The binder covers a mixed surface on the antitoxin HicB from Microcystis: exposed β-strands, a helical face bearing acidic and hydrophobic side chains, and the adjoining loops. It is a nanobody (VHH), which meets this surface with its three complementarity-determining regions (CDRs) and part of its framework.

Target sequence: MSTSNKTKLESLEFYLGLKYPITIYPDDDEGYVSEIKDLPGCFTQGETIEETLANIDDARKLWLETAYEYGDHIPLPSTNIMGEVESF

Starting binder: QVQLVESGGGLVQAGGSLRLSCAASGFTADYYLMAWYRQAPGKQRELVAAIITGGETQYADFVKGRFTISRGNAKNTVYLQMNSLSVEDTAVYYCATILIGSGDLEGQYWGQGTQVTVSS

Here is the predicted structure of the unmutated complex.
Amino acid sequence: MSTSNKTKLESLEFYLGLKYPITIYPDDDEGYVSEIKDLPGCFTQGETIEETLANIDDARKLWLETAYEYGDHIPLPSTNIMGEVESF
Amino acid sequence: QVQLVESGGGLVQAGGSLRLSCAASGFTADYYLMAWYRQAPGKQRELVAAIITGGETQYADFVKGRFTISRGNAKNTVYLQMNSLSVEDTAVYYCATILIGSGDLEGQYWGQGTQVTVSS
């Protein structure tokens, strides 16, 4: 029996296209740390905000690809921030 | 070639302690994360603890201050100090690394795992 689990109702492409909130904060030493709180262990660093955003996007893809390959549960992006995002 | 070697697993009495070690080799990377994951039979793999190049750490909520991830004197070596162990901590523990900005080596790599068994 395949272990691919038919419970994968969505493709990897579906998950890769989701918009996960990113949190970035300054590091005590230098540079920045970023994380995706919905995806446990998905965090990284960089010297600039731009570099840190590129790094967390790479980390996101790797996280999702790995979870998809192993059939792990992939959390959907948090929806309770939608009201905050619409604040102009 | 990227290699991750875990050690330190074994059988331990509830309430006891173990220290896991992971030595990673075969890469040079600007940014990398070292992590411990675990998987018990019939459960999904779950993050236990992680540390990035700059020293920032994350812990899963179930750790509740009982485990500490740290880096050793040797580059690319990490430890997981596990205290106050309970039967619920029984699992295979995997060392993993995520390499960013390392060209052909960019990706996620895993060790073979080390068994931790906590007896009541």

All structures and effects described here come from computation, not experiment. Numbering is sequential along each chain, not by an antibody scheme, and residues belong to the binder unless assigned to the target. Each mutant is compared with the parent sequence, the best design up to that point.

## Mutant 1

Gly54 to Met, Ile100 to Leu and Gly107 to Arg are combined. In CDR2, Gly54 makes a backbone hydrogen bond to target Gln45. In CDR3, Ile100 rests against target Asn55 and Ala59, and Gly107 grazes target Leu62. This mutant is predicted to be a much weaker binder. It cannot be placed reliably on the target, and no single mutation can be blamed.

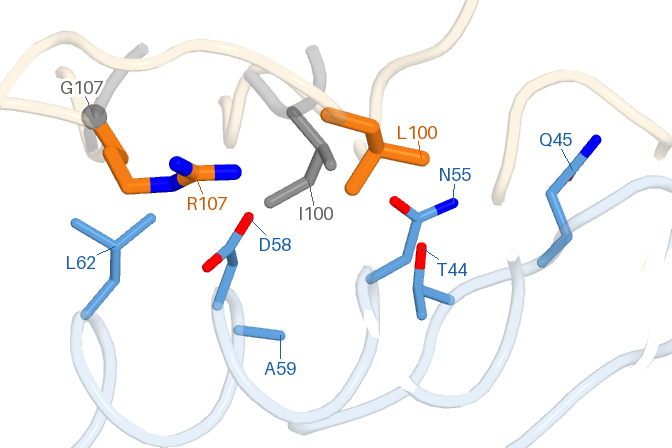
Ile100 to Leu and Gly107 to Arg, overlaid on the parent pose near target Asn55, Ala59 and Leu62, with old side chains gray, new ones orange and target residues blue. The close-ups each come from a single predicted structure, whose polar contacts are dashed; the text follows the consensus of the predictions, so the two can differ.

## Mutant 2

Thr53 to Ser, Glu56 to Ser and Gly107 to Ala come next. In CDR2, the Thr53 backbone bonds to target Gln45, while Glu56 touches target Val33 near the like-charged Asp27. The prediction is a large regression from the parent sequence. No dependable binding geometry emerges to explain it.

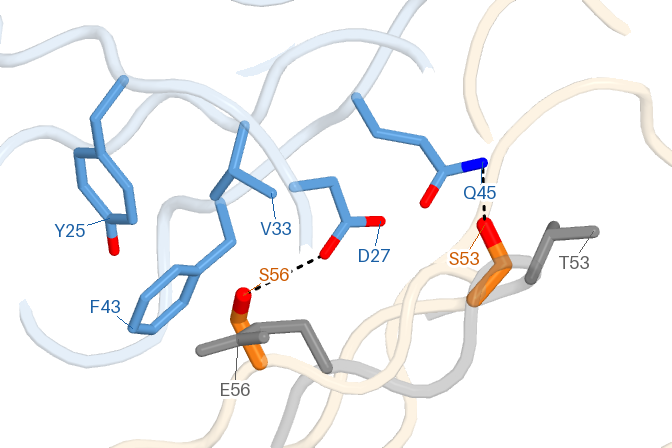
Glu56 to Ser and Thr53 to Ser beside target Asp27, Val33 and Gln45.

## Mutant 3

Asp30 to Lys reverses the charge of a CDR1 residue that has no lasting target contact. The computed verdict is improved binding. Lys30 forms salt bridges with target Glu47 and Glu51, so a positive charge probably complements this acidic patch. This mutant becomes the parent sequence.

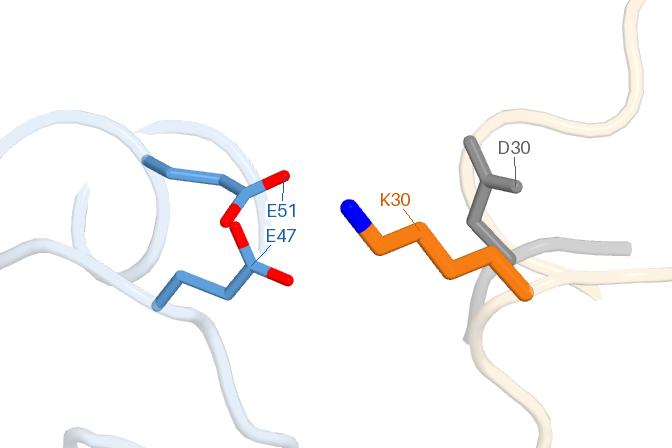
Asp30 to Lys beside target Glu47 and Glu51.

## Mutant 4

Lys30 to Pro replaces that salt-bridging residue, alongside Ala50 to Arg and Thr57 to Asp in CDR2. Ala50 lies against target Phe43, which Thr57 only brushes. The combination is predicted to be highly unfavorable for binding, and its placement is uncertain. Lost charge pairing and crowding at the ring are both plausible causes.

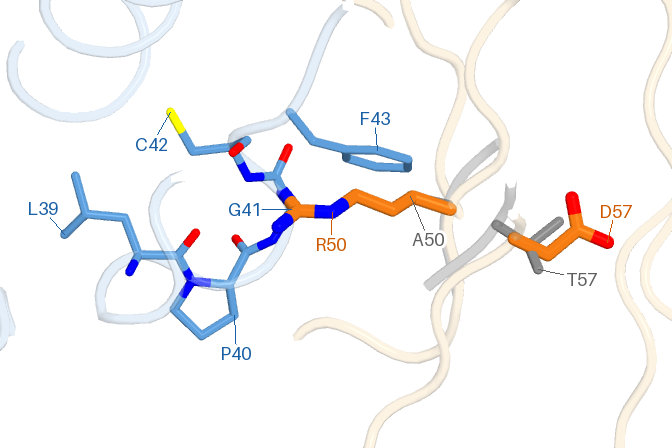
Ala50 to Arg and Thr57 to Asp, overlaid on the parent pose near target Pro40, Gly41 and Phe43.

## Mutant 5

Ile52 to Tyr alters a CDR2 residue lying across target strand residues Val33, Phe43, Thr44 and Gln45. As a result, much predicted affinity is lost. No reliable complex is obtained, perhaps because the aromatic ring is too large for the space.

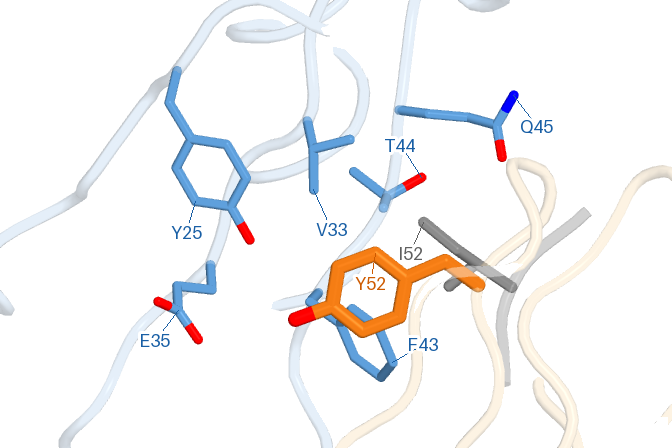
Ile52 to Tyr, overlaid on the parent pose near target Val33, Phe43 and Gln45.

## Mutant 6

Tyr31 to His changes a CDR1 residue that contacts target Gln45, Gly46 and Glu51, hydrogen bonding to the last. Should the binder carry this mutation, its affinity is expected to fall. His31 retains only the contact with target Gln45, probably because it lacks tyrosine's long ring and terminal hydroxyl.

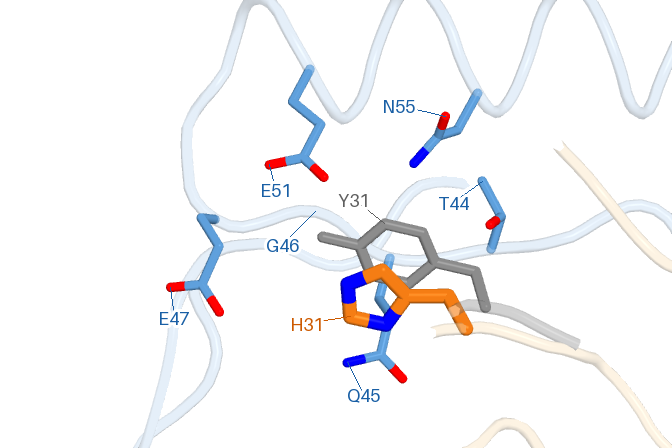
Tyr31 to His beside target Gln45, Gly46 and Glu51.

## Mutant 7

Leu33 to Ile moves the branch point of a CDR1 side chain touching target Phe43. The mutant is modelled as a stronger binder. Ile33 keeps the same partner. Elsewhere, Arg45 gains a salt bridge to target Asp72 and Ile98 meets target Leu62, while Ile52 and Ile100 lose target Val33 and Asp58, respectively. The local contact does not explain the gain, which may reflect a subtle reseating. Ile33 is carried forward.

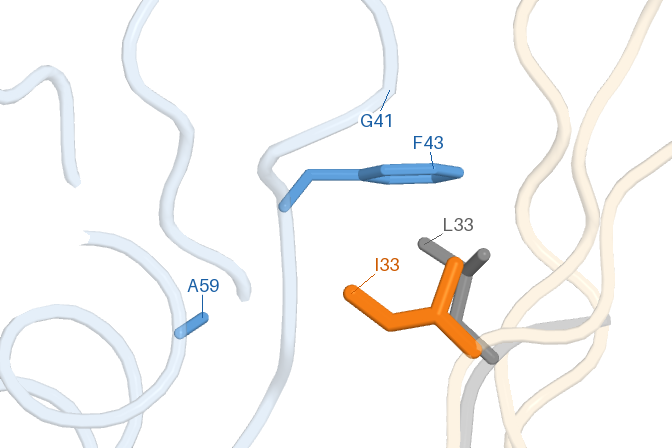
Leu33 to Ile beside target Gly41, Phe43 and Ala59.

## Mutant 8

Tyr31 to Gln is joined by Glu56 to Tyr and Gln58 to Val. Tyr31 bonds to target Glu51, and Glu56 sits near target Asp27. Gln58, in CDR2, touches target Phe43 and hydrogen bonds to target Glu35 and the Gly41 backbone. The mutant is predicted to fall far behind the parent sequence. Tyr56 reaches target Val33, but Gln31 keeps only target Gln45, and Val58 only target Phe43. The missing hydrogen bonds likely contribute.

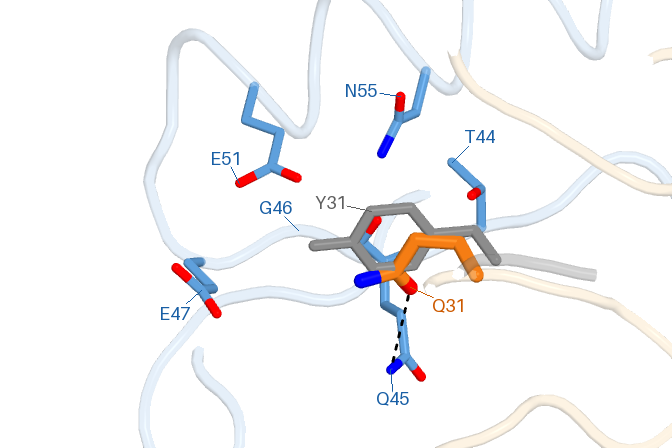
Tyr31 to Gln beside target Gln45, Glu51 and Asn55.

## Mutant 9

Ala50 to Tyr replaces the methyl group facing target Phe43 with a ring. The computed verdict is sharply reduced binding, with no well-defined complex. Together with the earlier arginine, this suggests that position 50 has little spare room.

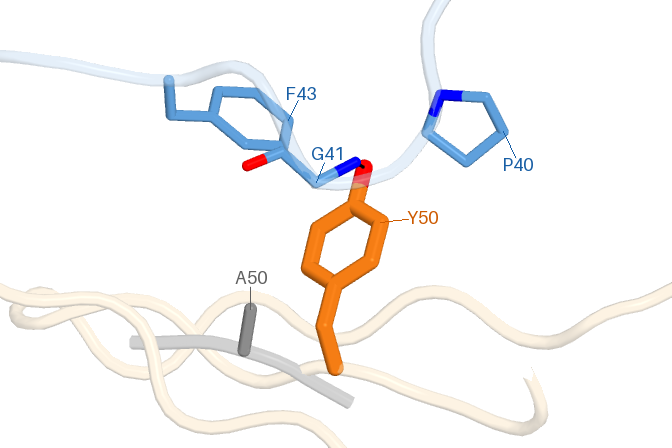
Ala50 to Tyr beside target Pro40, Gly41 and Phe43.

## Mutant 10

Ile52 to Pro changes the residue covering target Phe43, Thr44 and Gln45. The mutation is modelled as very unfavorable for binding, and the binder finds no settled position. Proline shortens the side chain and constrains the backbone. Since tyrosine also fares poorly, the site probably depends on isoleucine's shape.

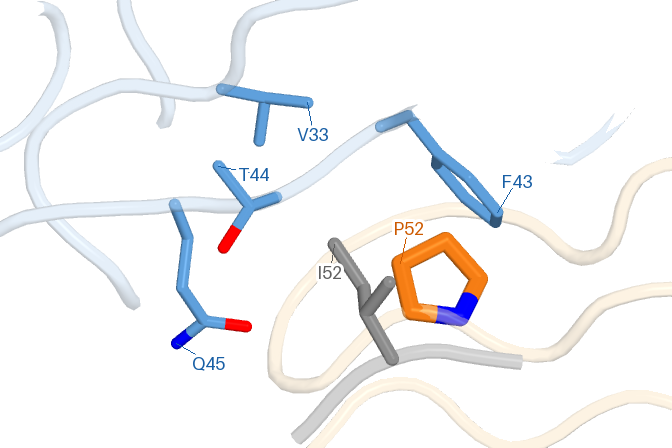
Ile52 to Pro, overlaid on the parent pose near target Phe43, Thr44 and Gln45.

## Mutant 11

Glu56 to Ile accompanies Ile98 to Met and Glu106 to Pro in CDR3. The glutamates lie near target Asp27 and Asp58, respectively, and Ile98 touches target Leu62. With these mutations, predicted affinity is gained. Ile56 meets target Val33, Met98 spans target helix residues Ala59, Leu62 and Trp63, and Pro106 has no regular partner.

Less charge repulsion and broader hydrophobic contact apparently outweigh the loss of polar links from Lys30, Thr53 and Gln108 to target Glu51, Gln45 and Thr66. The mutations' separate contributions are unknown, and all three enter the parent sequence.

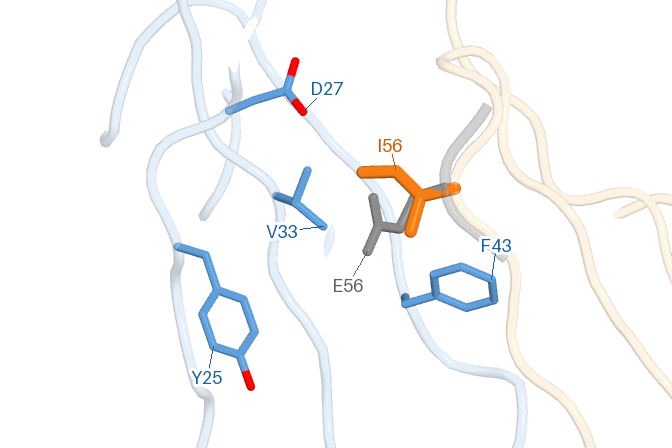
Glu56 to Ile beside target Asp27, Val33 and Phe43.

## Mutant 12

Ile33 to Thr, Ile56 to Thr and Gln108 to Phe (in CDR3) alter the contacts with target Phe43, Val33 and Thr66, respectively. If the binder carries them, its affinity is expected to drop steeply. Thr33 keeps its partner, Thr56 loses contact, and Phe108 merely skims target Leu62. The binder shifts and the Lys30 salt bridge breaks, so the disturbance seems to spread beyond the mutated sites.

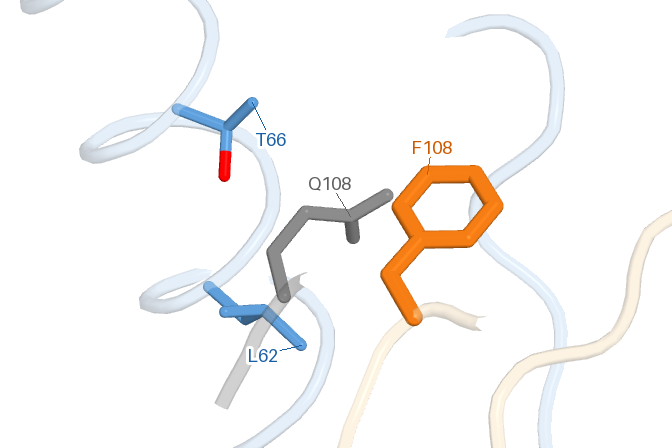
Gln108 to Phe beside target Leu62 and Thr66.

## Mutant 13

Ile33 to Thr is now combined with Thr53 to Ser and Gln108 to Arg. Ile33 and Gln108 rest on target Phe43 and Thr66, while Thr53 lightly touches target Gln45. The result is a far weaker predicted binder. Without a trustworthy model of the complex, the cause remains open.

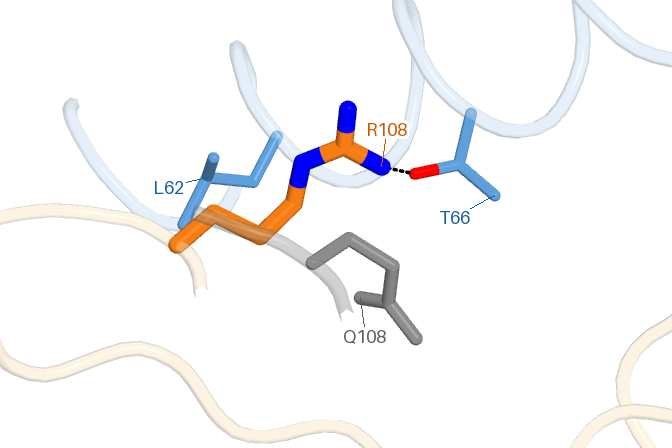
Gln108 to Arg beside target Leu62 and Thr66.

## Mutant 14

Tyr31 to Arg comes with Ile51 to Val and Gly107 to His. Tyr31 covers target Gln45, Gly46, Glu51 and Asn55, whereas Ile51 (CDR2) and Gly107 only brush target Phe43 and Leu62. The computed outcome is a major regression. Val51 and His107 remain marginal contacts. Arg31 touches target Gln45 and pairs with target Glu51, but Lys30 loses its bridge to target Glu47. A new salt bridge may be a poor exchange for the ring's broad contact.

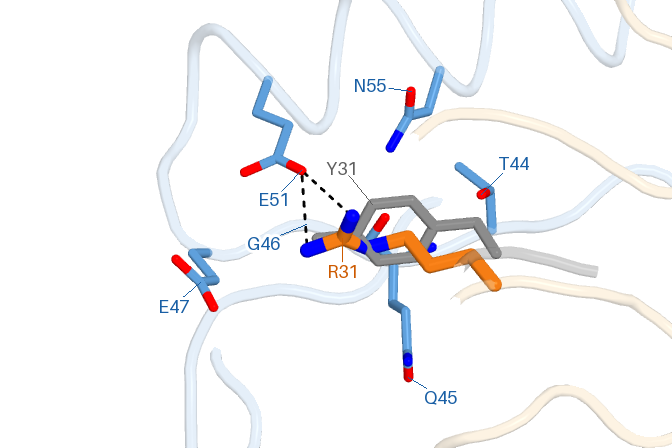
Tyr31 to Arg beside target Gln45, Glu47 and Glu51.

## Mutant 15

Lys30 to Asn, Tyr31 to Ser and Gln108 to Ile replace partners of target Glu47, Glu51 and Thr66, respectively. The predicted verdict is greatly reduced binding. Ile108 contacts target Leu62 and Thr66, but Asn30 has no stable partner and Ser31 reaches only target Gln45. The shorter CDR1 side chains probably give up the acidic patch.

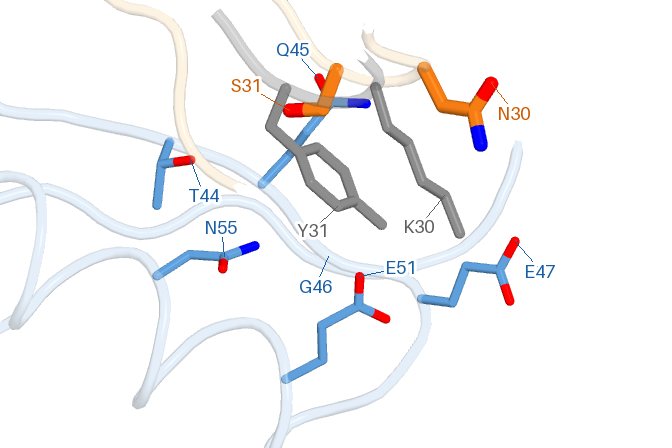
Tyr31 to Ser and Lys30 to Asn beside target Gln45, Glu47 and Glu51.

## Mutant 16

Gly107 to Ile adds a side chain where CDR3 grazes target Leu62. It is predicted to be unfavorable for binding. Ile107 makes no firmer contact, and its neighbors rearrange. Ile100 and Pro106 gain target Ala59 and Asp58, and Gln108 trades packing for a hydrogen bond to target Thr66, but Met98 and Trp110 lose target Trp63 and Thr66. Glycine may permit a loop shape that better fits the helix.

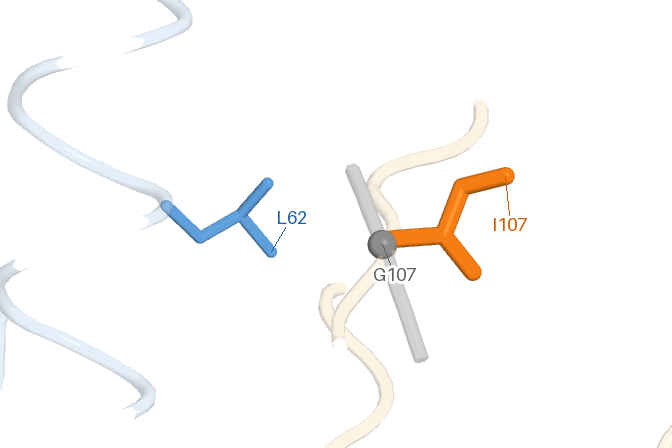
Gly107 to Ile beside target Leu62.

## Mutant 17

Tyr31 to Arg, Ile33 to Val and Gly101 to Tyr are made together. Tyr31 bonds to target Glu51, Ile33 contacts target Phe43, and Gly101 in CDR3 skims target Asp58. As a result of these mutations, a great deal of modelled affinity is lost. Val33 keeps its partner and Tyr101 reaches target Asn55, but Arg31 holds only target Gln45. The binder moves and loses the Lys30 salt bridge, which suggests weaker anchoring by CDR1.

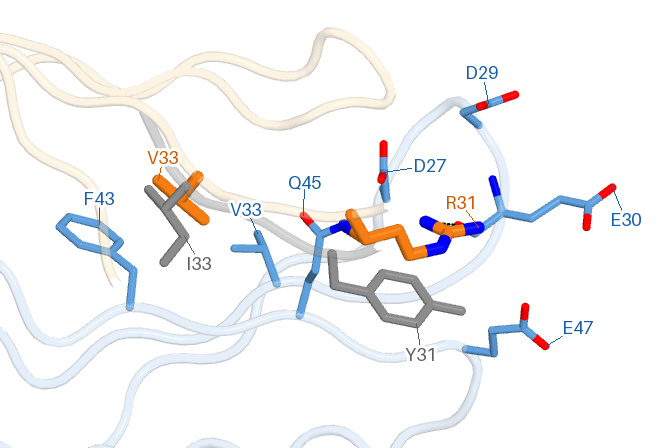
Tyr31 to Arg and Ile33 to Val near target Phe43, Gln45 and Glu47, with the parent overlaid on the mutant's pose.

## Mutant 18

Thr53 to Ile and Gly54 to Gln are combined with Leu99 to His in CDR3. Thr53 brushes target Gln45, the Gly54 backbone bonds to it, and Leu99 grazes target Leu62. Should the binder carry all three, its computed affinity falls sharply. Yet Ile53 and Gln54 both make backbone bonds to target Gln45, and Gln54 adds hydrogen bonds to target Asp27 and the Glu30 backbone. His99 remains peripheral. These contacts do not explain the loss.

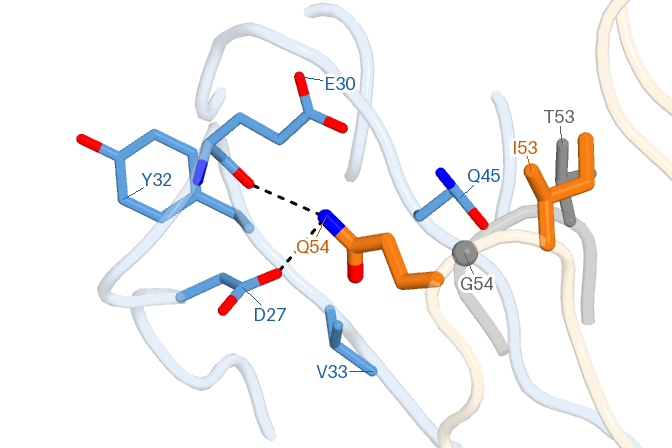
Gly54 to Gln and Thr53 to Ile beside target Asp27, Glu30 and Gln45.

## The resulting design

The best design carries Asp30 to Lys, Leu33 to Ile, Glu56 to Ile, Ile98 to Met and Glu106 to Pro. It is predicted to bind far better than the starting binder, and its interface is modelled with confidence.

Final sequence: QVQLVESGGGLVQAGGSLRLSCAASGFTAKYYIMAWYRQAPGKQRELVAAIITGGITQYADFVKGRFTISRGNAKNTVYLQMNSLSVEDTAVYYCATMLIGSGDLPGQYWGQGTQVTVSS

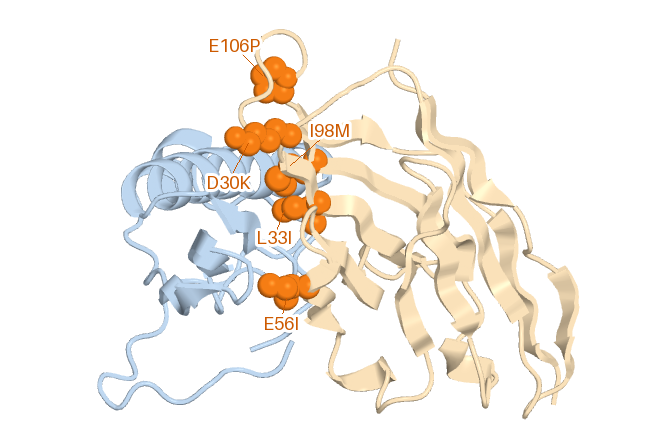
The whole final complex, with the target pale blue, the binder pale orange and side chains that differ from the start as orange spheres.

At the acidic patch formed by target Glu47 and Glu51, the predictions favor a positive residue at binder position 30 and tyrosine at 31. Around target Phe43, they favor the closely fitted aliphatic side chains of Ile33, Ala50 and Ile52, with hydrogen bonds from Gln58 and the Gly54 backbone alongside. As a group, they favor a hydrophobic residue at 56 against target Val33, methionine at 98 against the helix, and no acid at 106. Framework residues Gln44, Arg45, Leu47 and Trp110, never varied here, complete the interface with Ile100 and Gln108.

The predictions argue against bulk at 50 or 107, tyrosine or proline at 52, and replacing Tyr31. They also caution against judging a mutant by its new salt bridges and hydrogen bonds alone, since these can accompany a poorer interface overall.